Scientist: The target is a bacterial protein of the nuclear transport factor 2 family, with this sequence: MTDSERQATELLQEWMAAFNARDLPRWAATFNYPSVRLASGRLIIFESAASHRPDVFERLAGIGWDHSAWDHHRVINSSDDKVHFDTRFTRYRADGSIIGAYDSIYVVTRQDGHWGVAGRSSFAP

The starting design is a minibinder of 66 residues: MTEEEAIRRLERLFDGHDPILNEIIEALKEEKSPRRRKIILRFLGDMAESKNGEVKIILEEYERSQ

In silico complex, binder last:
Amino acid sequence: MTDSERQATELLQEWMAAFNARDLPRWAATFNYPSVRLASGRLIIFESAASHRPDVFERLAGIGWDHSAWDHHRVINSSDDKVHFDTRFTRYRADGSIIGAYDSIYVVTRQDGHWGVAGRSSFAP
Amino acid sequence: MTEEEAIRRLERLFDGHDPILNEIIEALKEEKSPRRRKIILRFLGDMAESKNGEVKIILEEYERSQ
């Protein structure tokens, strides 16, 4: 595993930890902007940290979400400043039951010394 | 991995049409800002590159099992 692959993997772990902590500023800091998300026929460009919905965690909690976990995050391409991951994560309710498991491609880049998610093609609603 | 399993993984990866790339192209057709079009084009390239990487991984795993 290269240094780039290790650092990009650590960034994905921080992304998940910040998301589970419901810490919007911490989570937004795990992206590189502009960051593109394609999901279910919608392509959204997050221009900056301010582009994330302020109610992102509340909306998920409304359908019973308690936490998520990576099932895997496998490197499929890498270079000194970009790593593509084949990922899967599961969303759980507080009682441990599963809401769903979702495959995605994550593109993690190093920009100005900062590793962050710059692109996602996700099946997570 | 067997040849049969490799074929199944390739079939799932391409799933007939390529709806991911098609959705990106549709978003590009609707985008009027030149700056935002460049961002969408970069993303299209990233998604195509990811698919090429998956094919390479499937082939490597198959060859290793021979």

Where does it sit on the target?

Colleague: Every structure and binding effect here is computed, and none is measured. The site consists mostly of strands, with a hydrophobic surface that includes the target's Val36, Leu38, Leu43, Ile45, Ile105 and Val107, along with its polar Glu47, Lys82 and His84. The binder lays its third helix across this surface, with further contacts from its second and fourth helices.

Scientist: What happens when a candidate changes the binder's Arg35 to Tyr, in the third helix?

Colleague: Computed binding stays about the same. Arginine forms a salt bridge with the target's Glu47, whereas tyrosine only grazes it, and the binder's Glu49 also comes away from the target's His84. The bridge seems dispensable, but the edit brings no gain and the starting design stands.

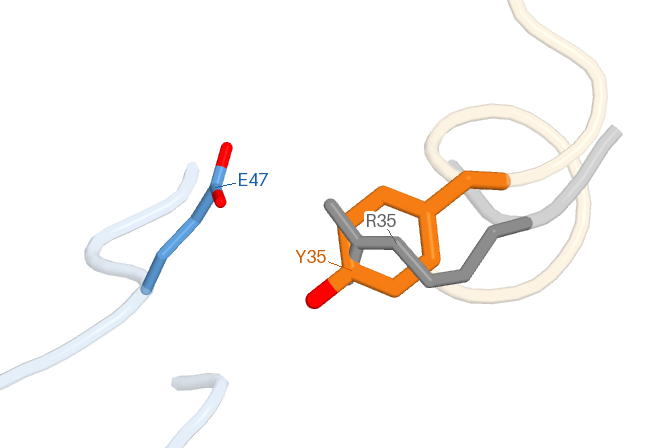
Arg35 to Tyr beside the target's Glu47, with the old side chain in gray, the new one in orange and the target residue in blue. Each close-up shows one of several predicted models, with close polar atoms joined by dashes; the discussion ignores those that don't recur across predictions.

Scientist: And Asp46 to Trp, further along that helix?

Colleague: That candidate is predicted to bind better. Aspartate pairs with the target's Lys82 and touches its Val107. Tryptophan gives up the charge pair but lies against the target's Lys82, His84, Val107, Thr109 and Ala118. Burying this wider patch under a large ring is probably worth more than the salt bridge. Trp46 becomes part of the best design so far.

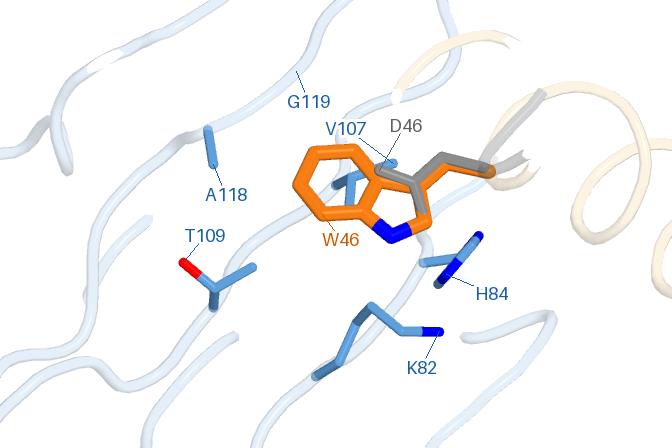
Asp46 to Trp among the target's Lys82, His84, Val107, Thr109, Ala118 and Gly119.

Scientist: What about Gly53 to Met, in the binder's fourth helix?

Colleague: It makes little difference to predicted binding. Glycine just brushes the target's Ile76 and Asn77, while methionine rests on Asn77. The binder's Glu49 also gains a hydrogen bond to that asparagine, and its Met47 meets the target's Ser121. Added contacts need not add up to an advantage, and Gly53 stays.

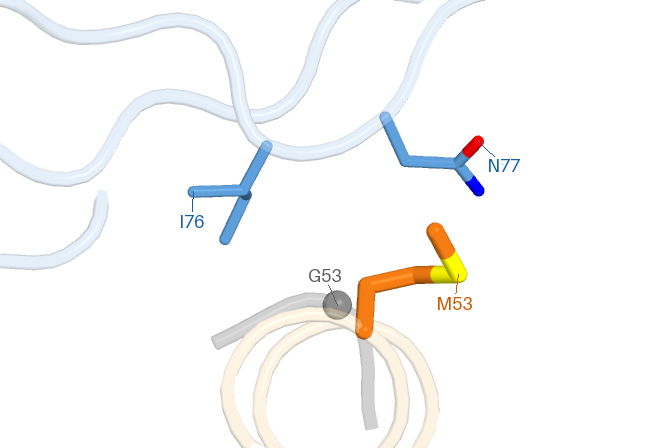
Gly53 to Met near the target's Ile76 and Asn77.

Scientist: How does Phe43 to Ile fare, in the middle of the binder's third helix?

Colleague: Computed binding goes down sharply. The phenylalanine ring lies on the target's Val36, Leu38, Leu43, Gly119 and Arg120. With isoleucine the binder cannot be placed reliably, so there are no new contacts to describe. A shorter, branched side chain presumably cannot cover the same surface, hydrophobic though it is. Phe43 is retained.

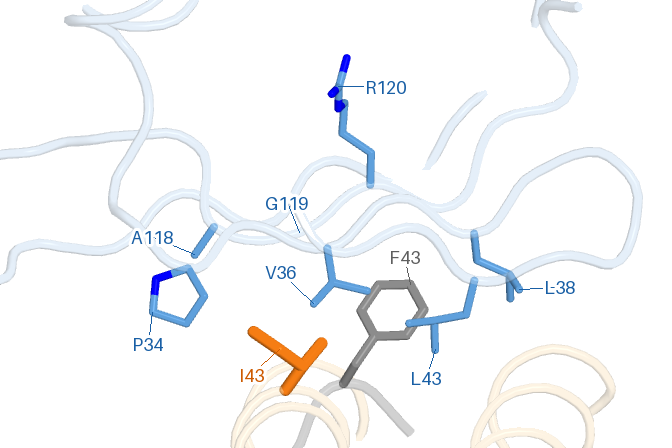
Phe43 to Ile, with target residues including Val36, Leu38, Leu43, Gly119 and Arg120.

Scientist: Suppose the edit is the binder's Arg35 to Met?

Colleague: Predicted binding is essentially level with the best design so far. The salt bridge to the target's Glu47 disappears, and methionine finds no lasting contact in its place. As with tyrosine, this suggests the bridge contributes little. The edit is not carried forward.

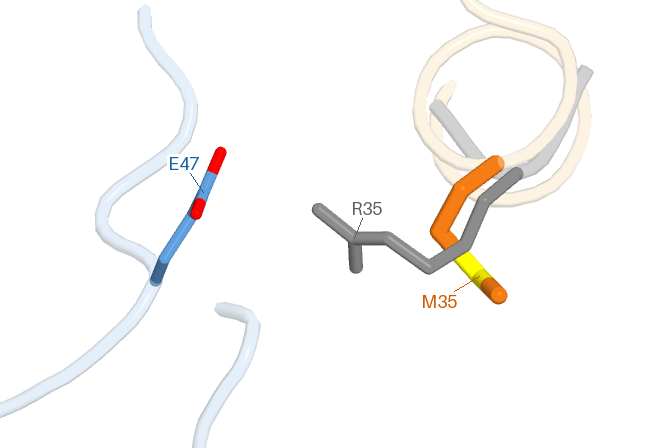
Arg35 to Met beside the target's Glu47.

Scientist: What does His17 to Ser do, in a loop of the binder?

Colleague: It is computed to be favorable, and Ser17 is kept. Neither residue has a steady contact with the target. Elsewhere, the binder's Glu54 no longer sits close to the target's Asp86, which may relieve repulsion between negative charges. However, the binder's Ile24 loses touch with the target's Leu43, and the binder's Ser50 loses its hydrogen bond to the target's His84, so the contacts give no clear explanation.

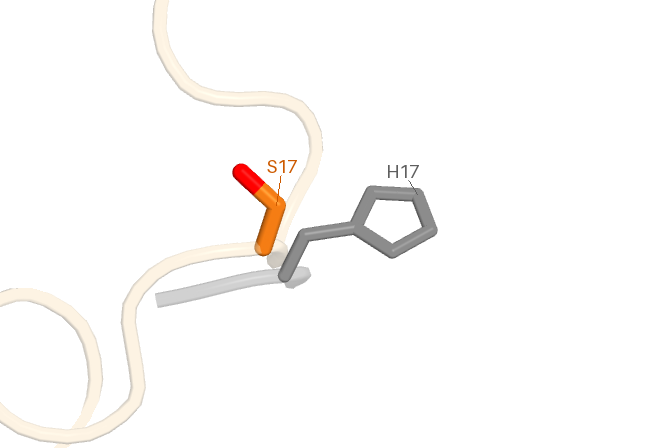
His17 to Ser in a binder loop, with no target residue near enough to draw.

Scientist: And Glu23 to Leu, in the binder's second helix?

Colleague: Computed binding hardly moves. Glutamate already leans on the target's Leu38. Leucine keeps that contact and reaches the target's Gly41, while the binder's Ile24 regains the target's Leu43. A more hydrophobic side chain apparently offers little here, so Glu23 remains.

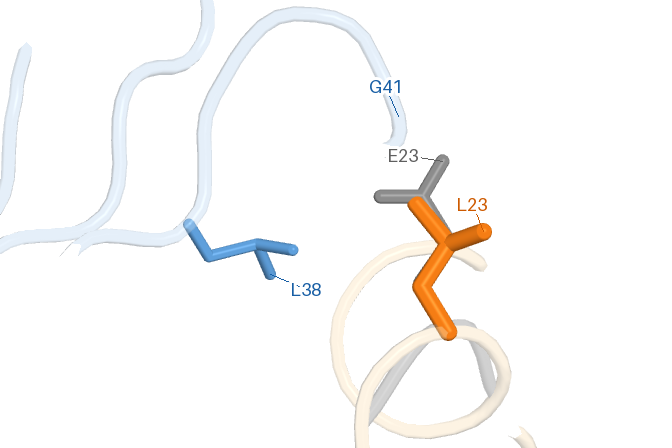
Glu23 to Leu next to the target's Leu38 and Gly41.

Scientist: What comes of Val55 to Ala, in the binder's fourth helix?

Colleague: This candidate is a better predicted binder and becomes the best design so far. Neither side chain engages the target steadily, but contacts shift along the third helix. The binder's Met47 gains a contact with the target's Ser121, and the binder's Ser50 hydrogen bonds to the target's His84 and touches its Ile105. Meanwhile the binder's Arg42 loses a hydrogen bond to the backbone of the target's Pro34. The smaller residue may let the helices settle differently against the strands.

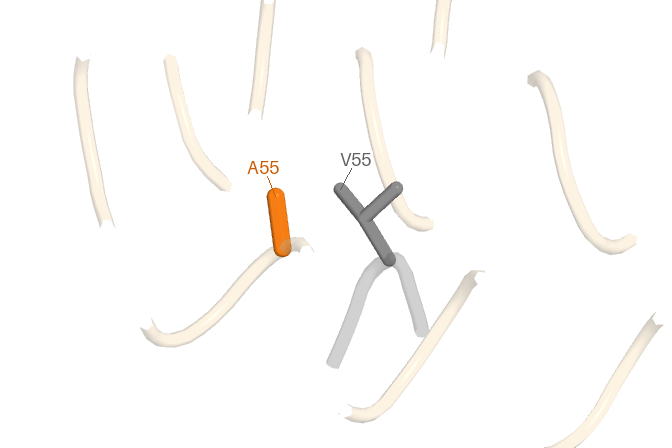
Val55 to Ala in the binder, with no target residue close enough to show.

Scientist: How about the binder's Phe43 to Asn?

Colleague: It is predicted to bind far worse. Of the target residues under the ring, asparagine reaches only Val36. The binder's Ile20 picks up the target's Leu38, and the binder's Met47 picks up the target's Gly119 and Arg120, but they do not make up the loss. A small polar amide is likely a poor match for this largely nonpolar patch, and Phe43 stays.

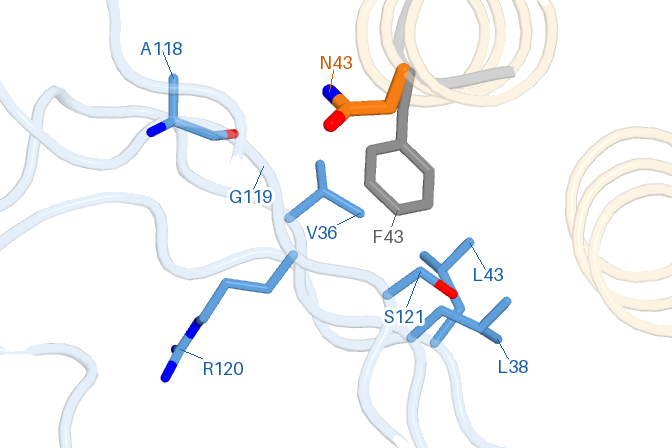
Phe43 to Asn, with target residues including Val36, Leu38, Leu43, Gly119 and Arg120.

Scientist: What happens with Ile24 to Leu, in the binder's second helix?

Colleague: Computed binding goes down. Both side chains rest on the target's Leu38, but other contacts fall away: the binder's Ile20 leaves the target's Phe123, and the binder's Ala27 and Phe43 leave the target's Leu43. Moving the branch point of the side chain may disturb how its neighbors fit. The design keeps Ile24.

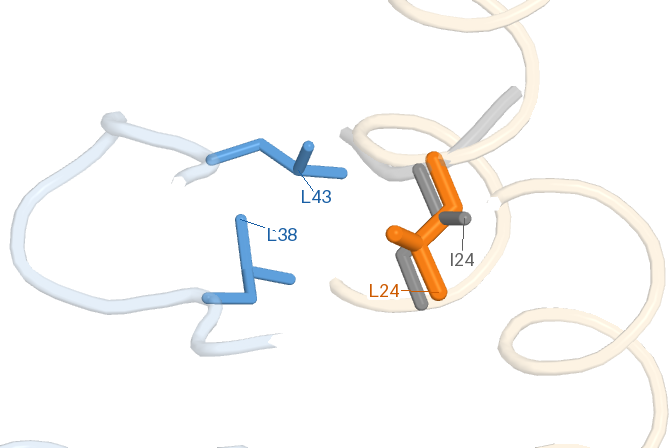
Ile24 to Leu beside the target's Leu38 and Leu43.

Scientist: And Met47 to Leu, in the binder's third helix?

Colleague: That makes a poorer predicted binder, so it is set aside. Methionine touches the target's Ile105 and Ser121, while leucine holds only Ile105. The binder's Ile20, Glu49 and Ser50 also lose their packing against the target's Phe123, His84 and Ile105, respectively, although the binder's Arg42 recovers its hydrogen bond to the target's Pro34. Since leucine is hydrophobic too, its shape is the likelier problem.

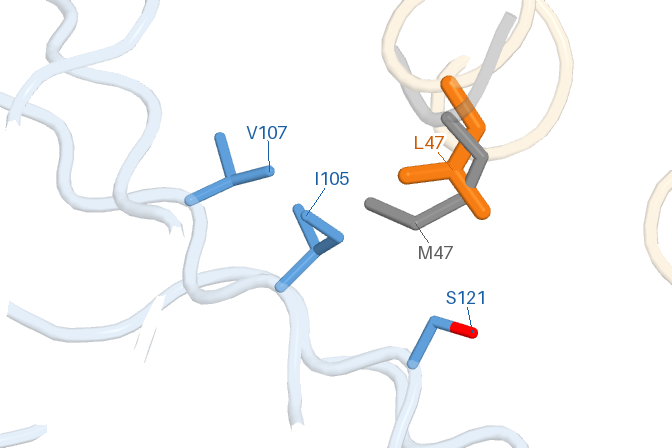
Met47 to Leu near the target's Ile105, Val107 and Ser121.

Scientist: What about Met47 to Ile at the same position?

Colleague: Computed binding goes up, and Ile47 joins the best design so far. Isoleucine touches the target's Ile105 and Ser121 just as methionine does, so the contacts alone do not explain the gain. It may fill the same space with less flexibility to lose on binding, while its branching preserves the Ser121 contact that leucine misses.

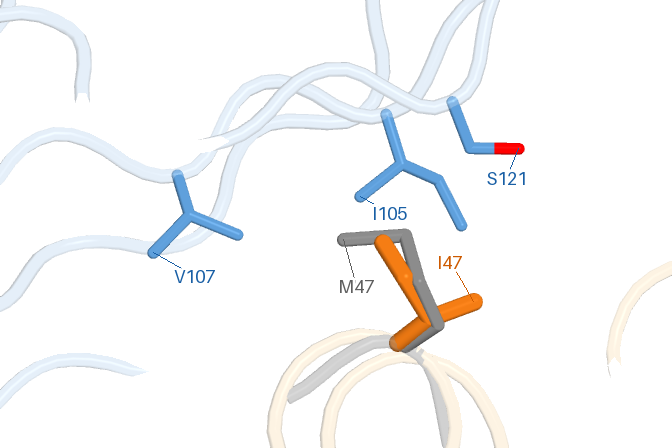
Met47 to Ile near the target's Ile105, Val107 and Ser121.

Scientist: How does Leu10 to Phe do, in the binder's first helix?

Colleague: The candidate is predicted to bind better, and Phe10 is carried forward. Neither residue has a persistent contact with the target, and no change in the interface contacts accounts for the result. The larger ring might improve packing within the binder, but that is conjecture.

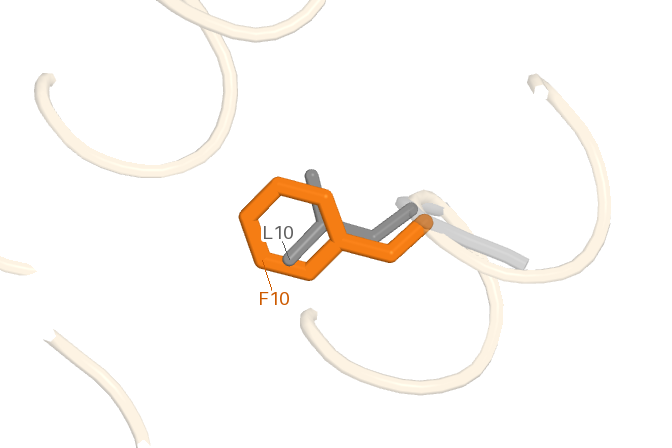
Leu10 to Phe in the binder, with no target residue within drawing distance.

Scientist: And the binder's Arg35 to Ser?

Colleague: Predicted binding is about unchanged, so Arg35 remains. Serine loses the salt bridge to the target's Glu47 and makes no steady contact of its own. Aromatic, hydrophobic and small polar replacements all behave alike here, perhaps because the binder's Arg36 also pairs with that glutamate.

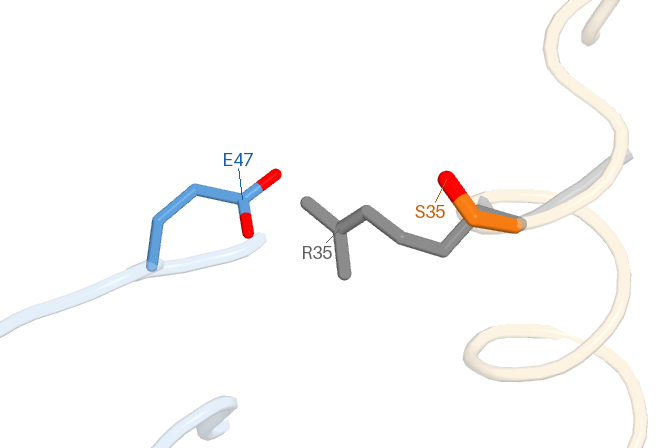
Arg35 to Ser beside the target's Glu47.

Scientist: What is the effect of the binder's Phe43 to Trp?

Colleague: It is computed to be strongly unfavorable. On the target, tryptophan keeps Val36, Gly119 and Arg120 and adds Val107 and Ser121, but loses Leu38 and Leu43. The binder also loses the backbone hydrogen bond between its Trp46 and the target's His84, its Ile47 contact with the target's Ser121, and its Glu49 hydrogen bond to the target's Asn77. The double ring seems too bulky to sit where phenylalanine does, and the edit is dropped.

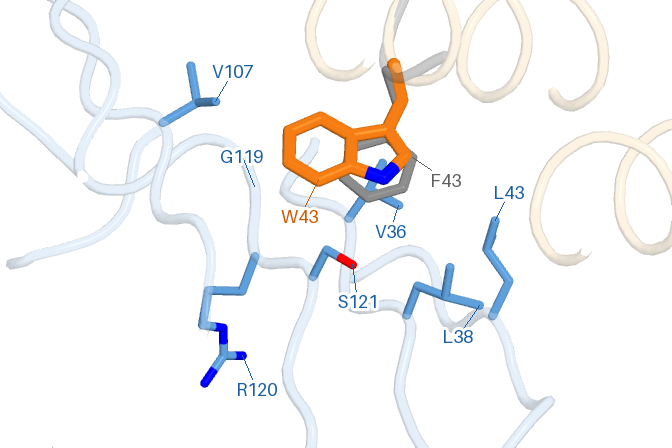
Phe43 to Trp among the target's Val36, Leu38, Leu43, Val107, Gly119, Arg120 and Ser121.

Scientist: And Phe43 to Tyr?

Colleague: That candidate is predicted to bind about as well as the best design so far. Tyrosine keeps all of phenylalanine's contacts and adds hydrogen bonds to the target's backbone at Leu38 and Arg120. The shared six-membered ring probably preserves the fit, while the new bonds may only repay the cost of taking the hydroxyl out of water. Phe43 stays.

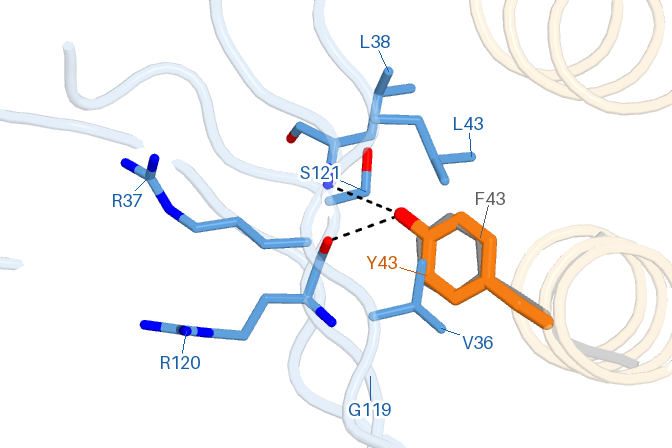
Phe43 to Tyr, with target residues including Val36, Leu38, Leu43, Gly119 and Arg120.

Scientist: Which design comes out best overall?

Colleague: The one combining Leu10 to Phe, His17 to Ser, Asp46 to Trp, Met47 to Ile and Val55 to Ala. It is a far better predicted binder than the starting design, and its interface is modelled with confidence. Its sequence is: MTEEEAIRRFERLFDGSDPILNEIIEALKEEKSPRRRKIILRFLGWIAESKNGEAKIILEEYERSQ

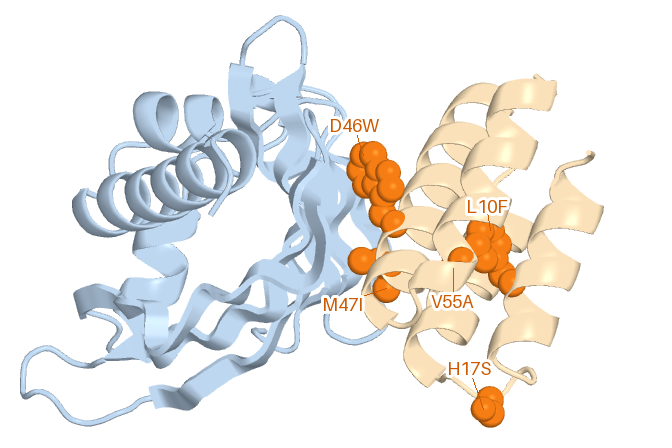
The final complex, with the target in pale blue, the binder in pale orange and the side chains that differ from the start as orange spheres.

Scientist: So what does this target want from a binder?

Colleague: The predictions favor a helix that covers the target's strands with well-fitted hydrophobic side chains. Binder position 43 is the most sensitive of those tried, and calls for phenylalanine or tyrosine over the target's Val36, Leu38, Leu43, Gly119 and Arg120. At binder position 46, tryptophan spread between the target's Lys82 and Ala118 is preferred to a salt bridge. Isoleucine is favored at binder position 47, against the target's Ile105 and Ser121, and at position 24, against its Leu38. The binder's Ile39 and Ile40 cover the target's Ile45, and the binder's Glu49 and Ser50 supply polar contacts, though no candidate tests these directly.

Away from the interface, the predictions favor Phe10, Ser17 and Ala55 in the binder, for uncertain reasons, and they are indifferent to the edits tried at its positions 23, 35 and 53. They argue against isoleucine, asparagine or tryptophan at binder position 43, and against leucine at 24 or 47, where the shape of a side chain appears to matter as well as its hydrophobicity.